User: What is the target, and where does the binder sit?

Expert: It is a bacterial enzyme of the catechol 2,3-dioxygenase-like lactoylglutathione lyase family. The site is a largely helical surface with many acidic side chains and several arginines.

User: The target sequence is: MIEGLSHITFITRDLDKMEEVLTTILDAKKIYDSGDRTFSLSKERFFDIGGVWVAIMEGDPLSEKTYNHVAFKMGVDEYDDRLQRIRSLGLEIREGRSRVPGEGQSIYFYDYDNHMFELHSGTLEERLKRYAAG

The starting antibody Fv is: VH: QVQLVQSGAEVKKPGASVKVSCKAFGYNFTRGAIHWVRQAPGQGLEWVGWIFIRIDKPRYAQKFQGRVTMTRDTSISTAYMELSRLRSDDTAVYYCARLAASEYSDDGSWGQGTMVTVSS VL: DIQMTQSPSSVSASVGDRVTIACQASQYINKDLNWYQQRPGKAPQLLIYAASNLASGVPSRFSGSGSGTDFTLTINSLQPEDFATYYCQQYRRLPLTFGGGTKLEIK

Predicted starting complex, target first:
């Protein structure tokens, strides 16, 4: 039986810069840092982000930006705070579409390694209820 | 109602330091950042920096890097700005503020200001 | 840094007049711009956020427009309480920067 998501791994050219992204924007709590050891393929660090295990590994990141992304849930009143944190690191923000009632708010941004992240305040239940209404 | 209440006026000599406090009321203090902005007499507004309260992470304008420290104490809902090695051109009113940063919020609460006078 | 240029630096007007204040950014800032009113001896107060959105409690005679680099604050039918200094402020990039201000004086 599949028991859910275990972890997500991102490849980064710079572990320190990626850690700054996770800790500043996503409130990541560092759990593990390999230092110079290579128990895996390369140097790595592990974080807890809202109960999700997120790993970063040193390597060659994505060569291009795409629409593939990971969305993290944020609180309904977090939009301005999260936006300011993203801007503080000079990251590229993708403007979302206009707010639609019942769909929550989203911020899309790229990290330094072309990974797209989303911060989203809505729920799946709210989204499906909105779609059913038309 | 959101309110930011600052410590009283300070008179300092060149070379000294000053620490201004900003106590927050009427909202969840750990949500978002506190900005610090100054205004020299008869002049415009200048951003000094900010601190993200929950994660205790400050950012400073380059002009103040190395001389300013922004901190907070969440147990008493208070932010602080300390400016060291004061010069006469640091004479200004110093404000703490919450600044609007998107189309979704009209945050705009400012403290009453703290006059800091630096004179020999 | 993004420089914010306001014009005019001062304007004299009468109660009932329409006043327009311009703000120009040195770089593209989308609509990431606030307008403030500051009365003598007081802290600034937010009037307009995101270039065109009226802040809570601000009278409808105030309006903001523009995007990109060119922005305008308009005050229709000036009232006695509107004589103050007005500042624009961008929040697109650090450091946050303000315009030099426009002092609105009674004629």
């Amino acid at each position: 039986m599949i028991e859910g998501l275990s972890h997500i791994t991102f490849i980064t050219r710079d572990l320190d810069k990626m850690e700054e992204v996770l800790t500043t924007i996503l409130d990541a709590k560092k759990i593990y840092d390999s230092g110079d050891r290579t128990f895996s393929l390369s140097k790595e660090r592990f974080f807890d982000i809202g109960g999700v295990w997120v790993a970063i590994m040193e390597g060659d990141p994505l060569s291009e930006k795409t629409y593939n992304h990971v969305a993290f849930k944020m609180g309904v009143d977090e939009y301005d705070d999260r936006l300011q944190r993203i801007r503080s690191l000079g990251l590229e923000i993708r403007e979302g579409r206009s707010r639609v009632p019942g769909e929550g708010q989203s911020i899309y941004f790229y990290d330094y390694d072309n990974h797209m992240f989303e911060l989203h305040s809505g729920t799946l239940e709210e989204r499906l209820k909105r779609y059913a209404a038309g | 109602q959101v309110q930011l209440v600052q410590s009283g006026a300070e008179v300092k000599k060149p070379g000294a330091s000053v620490k201004v406090s900003c106590k927050a009321f009427g909202y969840n203090f750990t949500r978002g950042a506190i900005h610090w902005v100054r205004q020299a007499p008869g002049q415009g507004l200048e951003w000094v920096g900010w601190i993200f309260i929950r994660i205790d992470k400050p950012r400073y304008a380059q002009k103040f890097q190395g001389r300013v420290t922004m901190t907070r104490d969440t147990s008493i809902s208070t932010a602080y700005m300390e400016l060291s090695r004061l010069r006469s051109d640091d004479t200004a009113v110093y404000y703490c503020a919450r600044l609007a940063a998107s189309e979704y919020s009209d945050d705009g609460s400012w403290g009453q200001g703290t006059m800091v006078t630096v004179s020999s | 840094d993004i420089q914010m240029t306001q014009s005019p630096s001062s304007v004299s007007a009468s109660v009932g007049d329409r006043v327009t204040i311009a703000c120009q950014a040195s770089q593209y800032i989308n609509k990431d711009l606030n307008w403030y009113q500051q009365r003598p001896g007081k802290a600034p107060q937010l009037l307009i956020y995101a270039a065109s959105n009226l802040a809570s409690g601000v009278p409808s005679r105030f309006s903001g427009s523009g995007s990109g680099t060119d922005f305008t604050l308009t005050i229709n039918s000036l009232q006695p309480e509107d004589f103050a200094t007005y500042y624009c402020q961008q929040y697109r990039r650090l450091p946050l920067t303000f315009g030099g201000g426009t002092k609105l004086e009674i004629k």

With each chain numbered sequentially, what can you tell me about variants?

Expert: Only what a model predicts: all structures and outcomes here are computed, not measured.

User: VH Phe52 rests against target Gln84, Arg85 and Ser88, while VH Ser102 touches target Tyr79 and hydrogen-bonds to Asp80. Tell me what Phe52 to Glu plus Ser102 to Glu does to affinity.

Expert: Lowers predicted affinity, leaving no reliable pose. Losing the aromatic ring or adding acids to an acidic site could each be responsible.

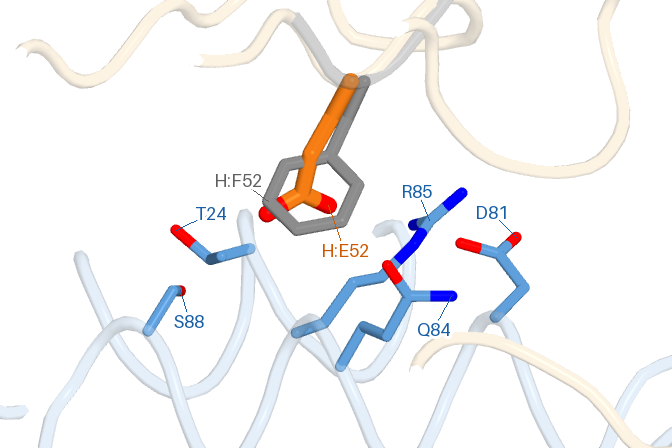
VH Phe52 to Glu, overlaid on the earlier pose, with the old side chain gray, the new orange, and target residues including Gln84, Arg85 and Ser88 blue. The close-ups each come from a single predicted structure, whose polar contacts are dashed; the discussion ignores those that don't recur across predictions.

User: VH Ala101 touches target Gln84, and its backbone hydrogen-bonds to target Arg87, which VL Tyr91 also contacts. Is the variant with Ala101 to Trp and Tyr91 to Glu a weaker or stronger partner?

Expert: Weaker, the prediction suggests, and its placement is uncertain. Tryptophan may be too bulky here, though the two effects cannot be separated.

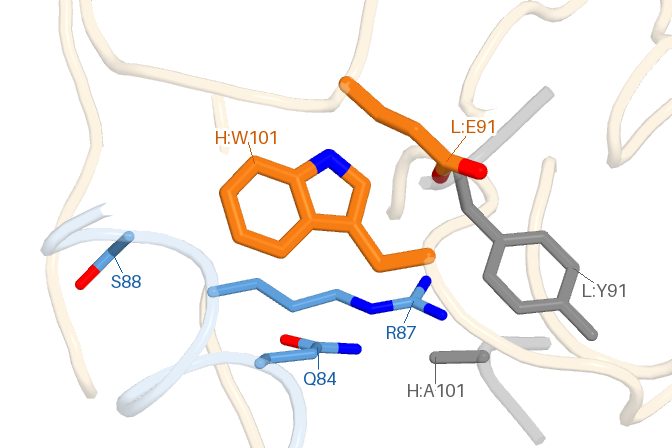
VH Ala101 to Trp and VL Tyr91 to Glu, with target Gln84, Arg87 and Ser88.

User: VH Leu99 grazes target Gln84, which VH Phe52 lies against. Does Phe52 to Tyr with Leu99 to Ile strengthen or weaken the complex?

Expert: Weakens it in the model, with no dependable pose. Even conservative mutations can cost: the added hydroxyl may lack room, or isoleucine's branching may shift CDR-H3.

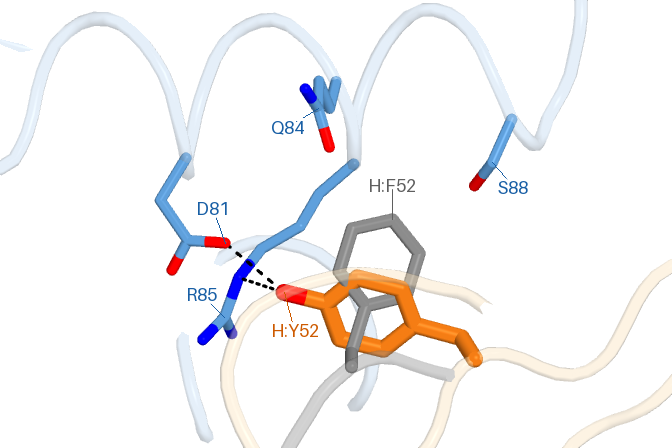
VH Phe52 to Tyr, with target Asp81, Gln84, Arg85 and Ser88.

User: Could you help me understand how VH Ala101 to His, at the contact with target Gln84 and Arg87, affects recognition?

Expert: Predicted recognition suffers, and no clear binding mode emerges. Together with the tryptophan variant, this suggests there is little room for a ring.

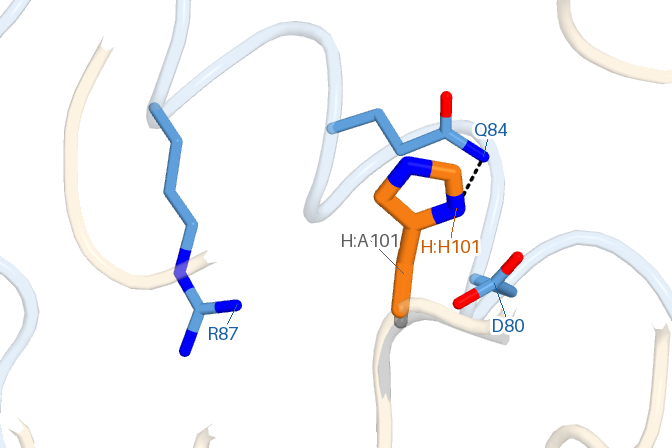
VH Ala101 to His, with target Asp80, Gln84 and Arg87.

User: Tell me what VH Ser102 to Arg, replacing the hydroxyl that bonds to target Asp80, does to affinity.

Expert: Lowers it, by prediction, and the pose is unresolved. Arginine complements aspartate in charge, but a short hydrogen-bond donor probably fits where long side chains of either charge do not.

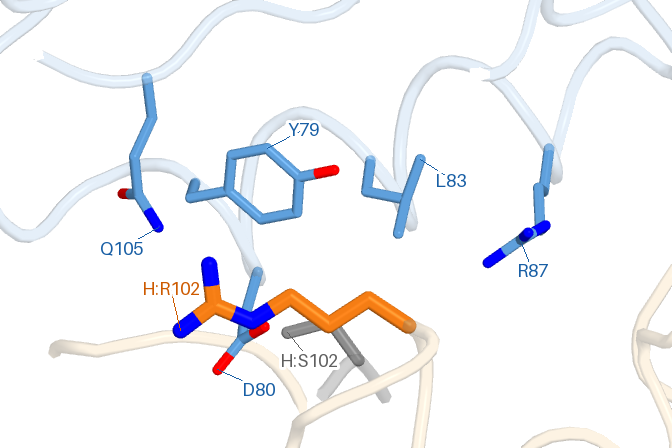
VH Ser102 to Arg, with target Tyr79, Asp80, Leu83 and Arg87.

User: VH Arg54 forms salt bridges with target Asp27 and Glu78, near target Arg82 and Arg85. VH Ile55 lies against target Thr24 and Arg85. Does Arg54 to Lys with Ile55 to Leu make a weaker or stronger partner?

Expert: Weaker, as modelled, with no trustworthy contacts to explain why. Leucine may fit less snugly than isoleucine, but either mutation could contribute. The starting design remains the current lead.

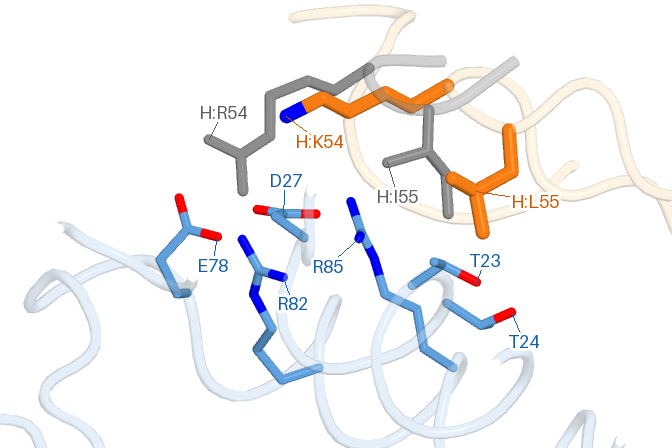
VH Arg54 to Lys and Ile55 to Leu, with target Thr24, Asp27, Glu78 and Arg85.

User: Now pair VH Arg54 to Lys with VL Tyr91 to His, changing the ring against target Arg87. Does that strengthen or weaken the complex?

Expert: Strengthens the predicted complex, so this becomes the current lead. Lys54 keeps the bridge to target Asp27, loses Glu78, and no longer sits close to Arg85. His91 only brushes target Arg87, and VH Ala101 trades its backbone hydrogen bond to that arginine for one to target Asp80, which it now also presses against. Reduced repulsion or a resettled CDR-H3 may help, but neither mutation can take sole credit.

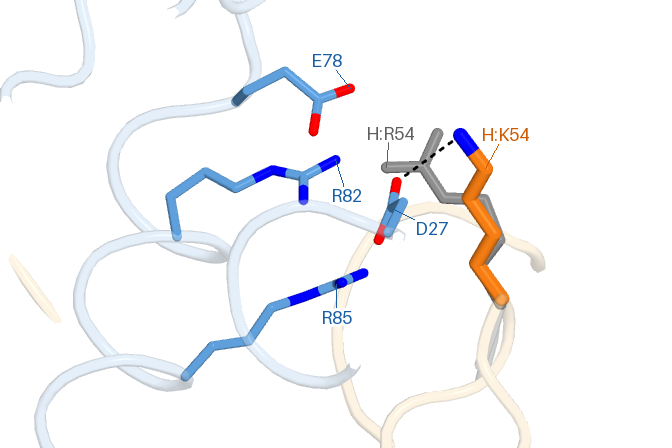
VH Arg54 to Lys, with target Asp27, Glu78, Arg82 and Arg85.

User: On that lead, I wonder how VH Phe52 to Arg, replacing the ring over target Gln84, Arg85 and Ser88, affects recognition.

Expert: Recognition suffers badly in the prediction, and no convincing pose remains. Arginine likely sacrifices flat packing while bringing positive charge beside target Arg85.

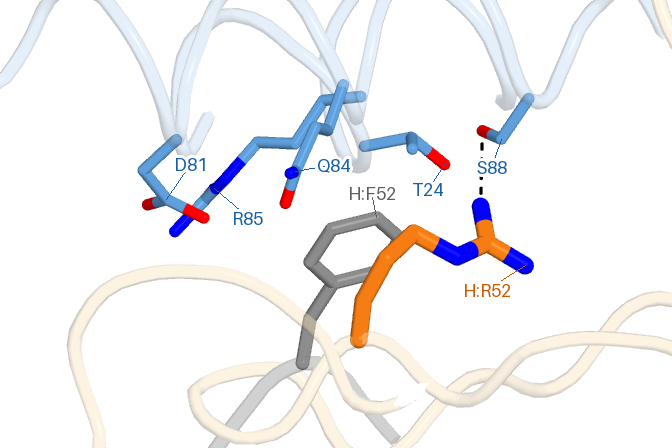
VH Phe52 to Arg, with target Gln84, Arg85 and Ser88.

User: VH Gly32 makes only glancing contact with target Asp81. Tell me what Gly32 to Asn does to affinity.

Expert: Leaves computed affinity about unchanged, so it is not kept. Asn32 still just skims Asp81. The VH Ala33 backbone gains a hydrogen bond to that aspartate, and VH Arg31 meets target Glu78, without evident benefit.

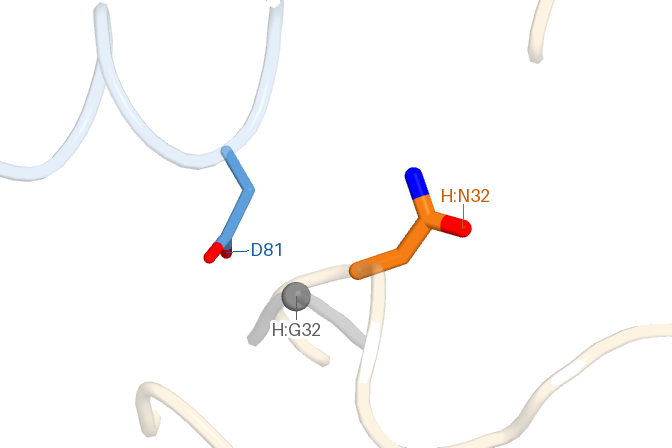
VH Gly32 to Asn, with target Asp81.

User: In the current lead, VH Ile55 contacts target Thr24 and Arg85, while VH Lys57 pairs with target Glu20 and hydrogen-bonds to Thr23 and Thr24. Is the Ile55 to Arg, Lys57 to Asn variant a weaker or stronger partner?

Expert: Far weaker, it appears from the model, which cannot place it reliably. Arg55 may repel target Arg85, and short, neutral asparagine cannot reproduce lysine's salt bridge. Their shares of the loss are unknown.

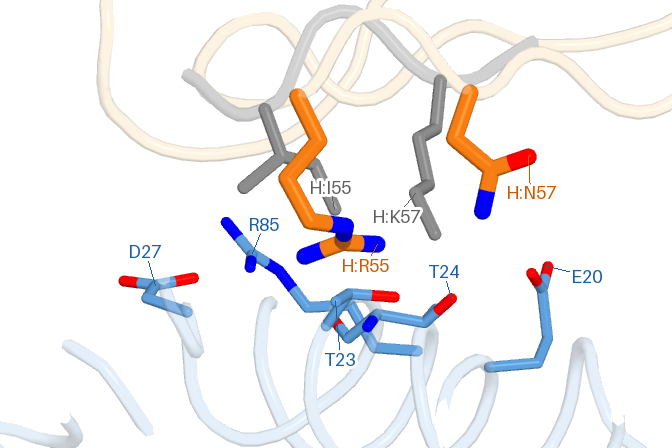
VH Ile55 to Arg and Lys57 to Asn, overlaid on the earlier pose, with target Glu20, Thr23, Thr24 and Arg85.

User: VL Asn30 now scarcely reaches target Glu95, much like VH Gly32 with target Asp81. Does Gly32 to Tyr plus Asn30 to Lys strengthen or weaken the complex?

Expert: Does neither appreciably, by prediction, so the current lead stands. Lys30 forms a salt bridge with target Glu95, Tyr32 grazes target Asp77 and Asp81, and VH Arg31 again meets target Glu78. The new bridge may only repay the cost of shedding water.

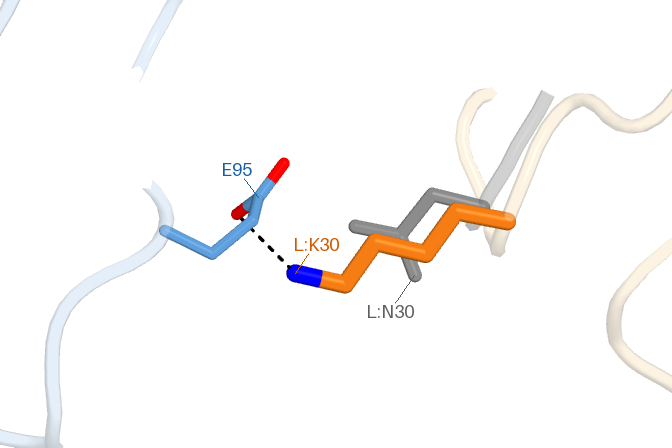
VL Asn30 to Lys, with target Glu95.

User: Help me understand the effect on recognition of VH Gly32 to Lys, at that same faint contact with target Asp81.

Expert: Predicted recognition improves, and Lys32 joins the current lead. It touches target Asp77 and Asp81 only lightly, while the VH Ala33 backbone bonds to Asp81 and VH Lys54 settles against target Asp27. Asparagine produces that backbone bond too, so the difference is plausibly longer-range attraction between lysine and the acidic patch.

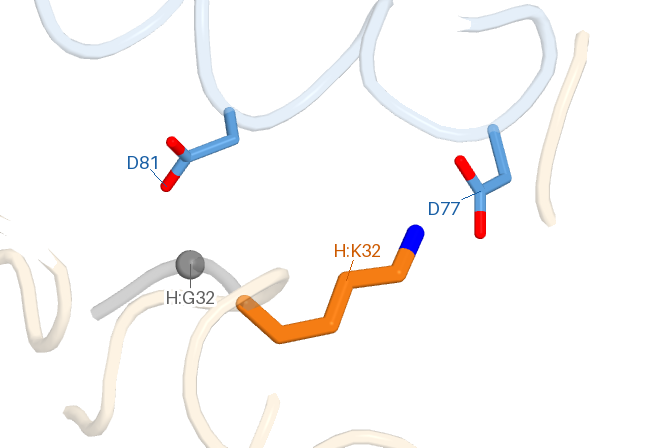
VH Gly32 to Lys, with target Asp77 and Asp81.

User: VH Lys54 now leans on target Asp27 and forms a salt bridge with it. Tell me what reverting Lys54 to Arg does to affinity.

Expert: Leaves it essentially unchanged in the model, so lysine stays. Arginine keeps the bridge and is likewise near target Arg82. Either cation seems adequate, hinting that VH Leu55 and VL His91 drive the earlier paired outcomes, although the background differs.

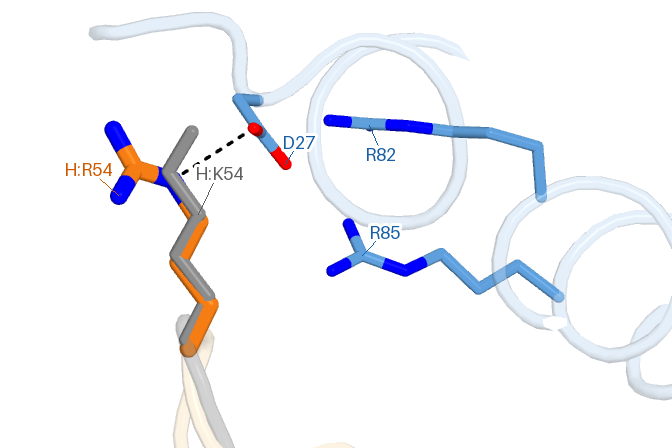
VH Lys54 to Arg, with target Asp27, Arg82 and Arg85.

User: VH His35 hydrogen-bonds to target Gln84, and VH Ala100 brushes target Asp80. Is the variant with His35 to Thr and Ala100 to Pro a weaker or stronger partner?

Expert: Stronger, the prediction indicates, and both mutations enter the current lead. Thr35 has no lasting target contact and Pro100 still only brushes Asp80, so contacts do not explain the gain. Proline might stiffen CDR-H3 in a useful shape, but its effect is not isolated.

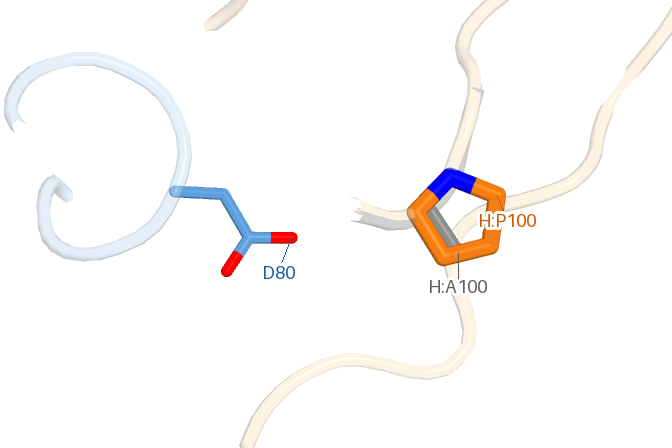
VH Ala100 to Pro, with target Asp80.

User: VH Ile55 still rests on target Thr24 and Arg85. VH Ser102 touches target Tyr79 and bonds to Asp80 through both backbone and side chain. Does Ile55 to Asn with Ser102 to Gly strengthen or weaken the complex?

Expert: Weakens the modelled complex greatly, so neither is kept. Asn55 hydrogen-bonds to target Asp27 and the backbone of Thr23 and Thr24, but VH Lys57 loses its bridge to target Glu20 and its hydrogen bond to Thr24. Gly102 hardly reaches target Asp80 and Leu83. The new polar contacts apparently cannot replace the lost packing and bonds.

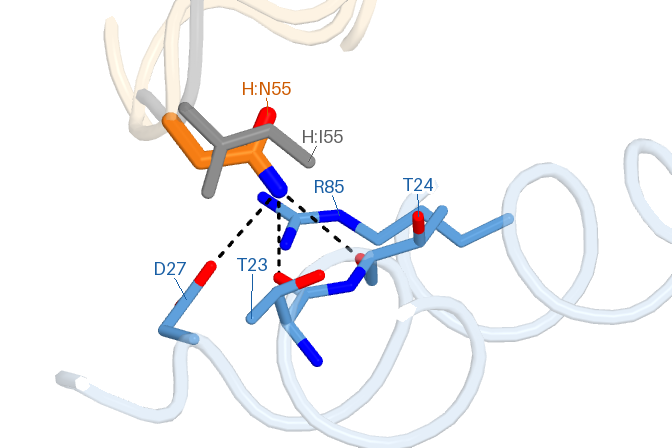
VH Ile55 to Asn, with target Thr23, Thr24, Asp27 and Arg85.

User: Which design comes out best overall?

Expert: The one carrying VH Gly32 to Lys, His35 to Thr, Arg54 to Lys and Ala100 to Pro, plus VL Tyr91 to His. It is predicted to bind far better than the start, with moderate confidence in its interface.

Its sequence is: VH: QVQLVQSGAEVKKPGASVKVSCKAFGYNFTRKAITWVRQAPGQGLEWVGWIFIKIDKPRYAQKFQGRVTMTRDTSISTAYMELSRLRSDDTAVYYCARLPASEYSDDGSWGQGTMVTVSS VL: DIQMTQSPSSVSASVGDRVTIACQASQYINKDLNWYQQRPGKAPQLLIYAASNLASGVPSRFSGSGSGTDFTLTINSLQPEDFATYYCQQHRRLPLTFGGGTKLEIK

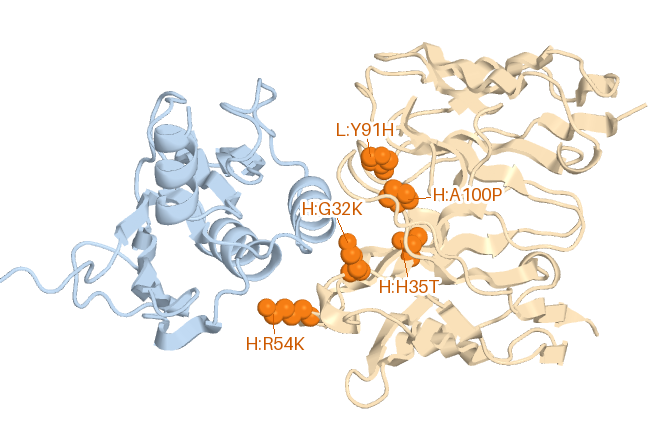
The whole final complex, with the target pale blue, the binder pale orange, and side chains that differ from the start as orange spheres.

User: So what does this target want from a binder?

Expert: The predictions favor a preserved packing core: VH Phe52 over target Gln84, Arg85 and Ser88, and hydrophobic VH Ile55 against target Thr24 and Arg85. Beside target Asp80 they favor small residues, VH Ala101 and hydrogen-bonding Ser102, with VH Pro100 and Thr35 adopted as a pair.

Around that core, they favor positive VH side chains facing target acids: Lys32 near Asp77 and Asp81, Lys54 or Arg54 at Asp27, and Lys57 at Glu20. In the final model, VL Asp32 and the VL His91 backbone hold target Arg87, while VL Arg92 pairs with target Glu95.

They argue against charge at VH 52, rings at VH 101, long charged side chains at VH 102 and, on evidence from paired mutations only, replacing VH Ile55 or Lys57. An extra hydrogen bond or salt bridge is not enough reason to expect tighter binding.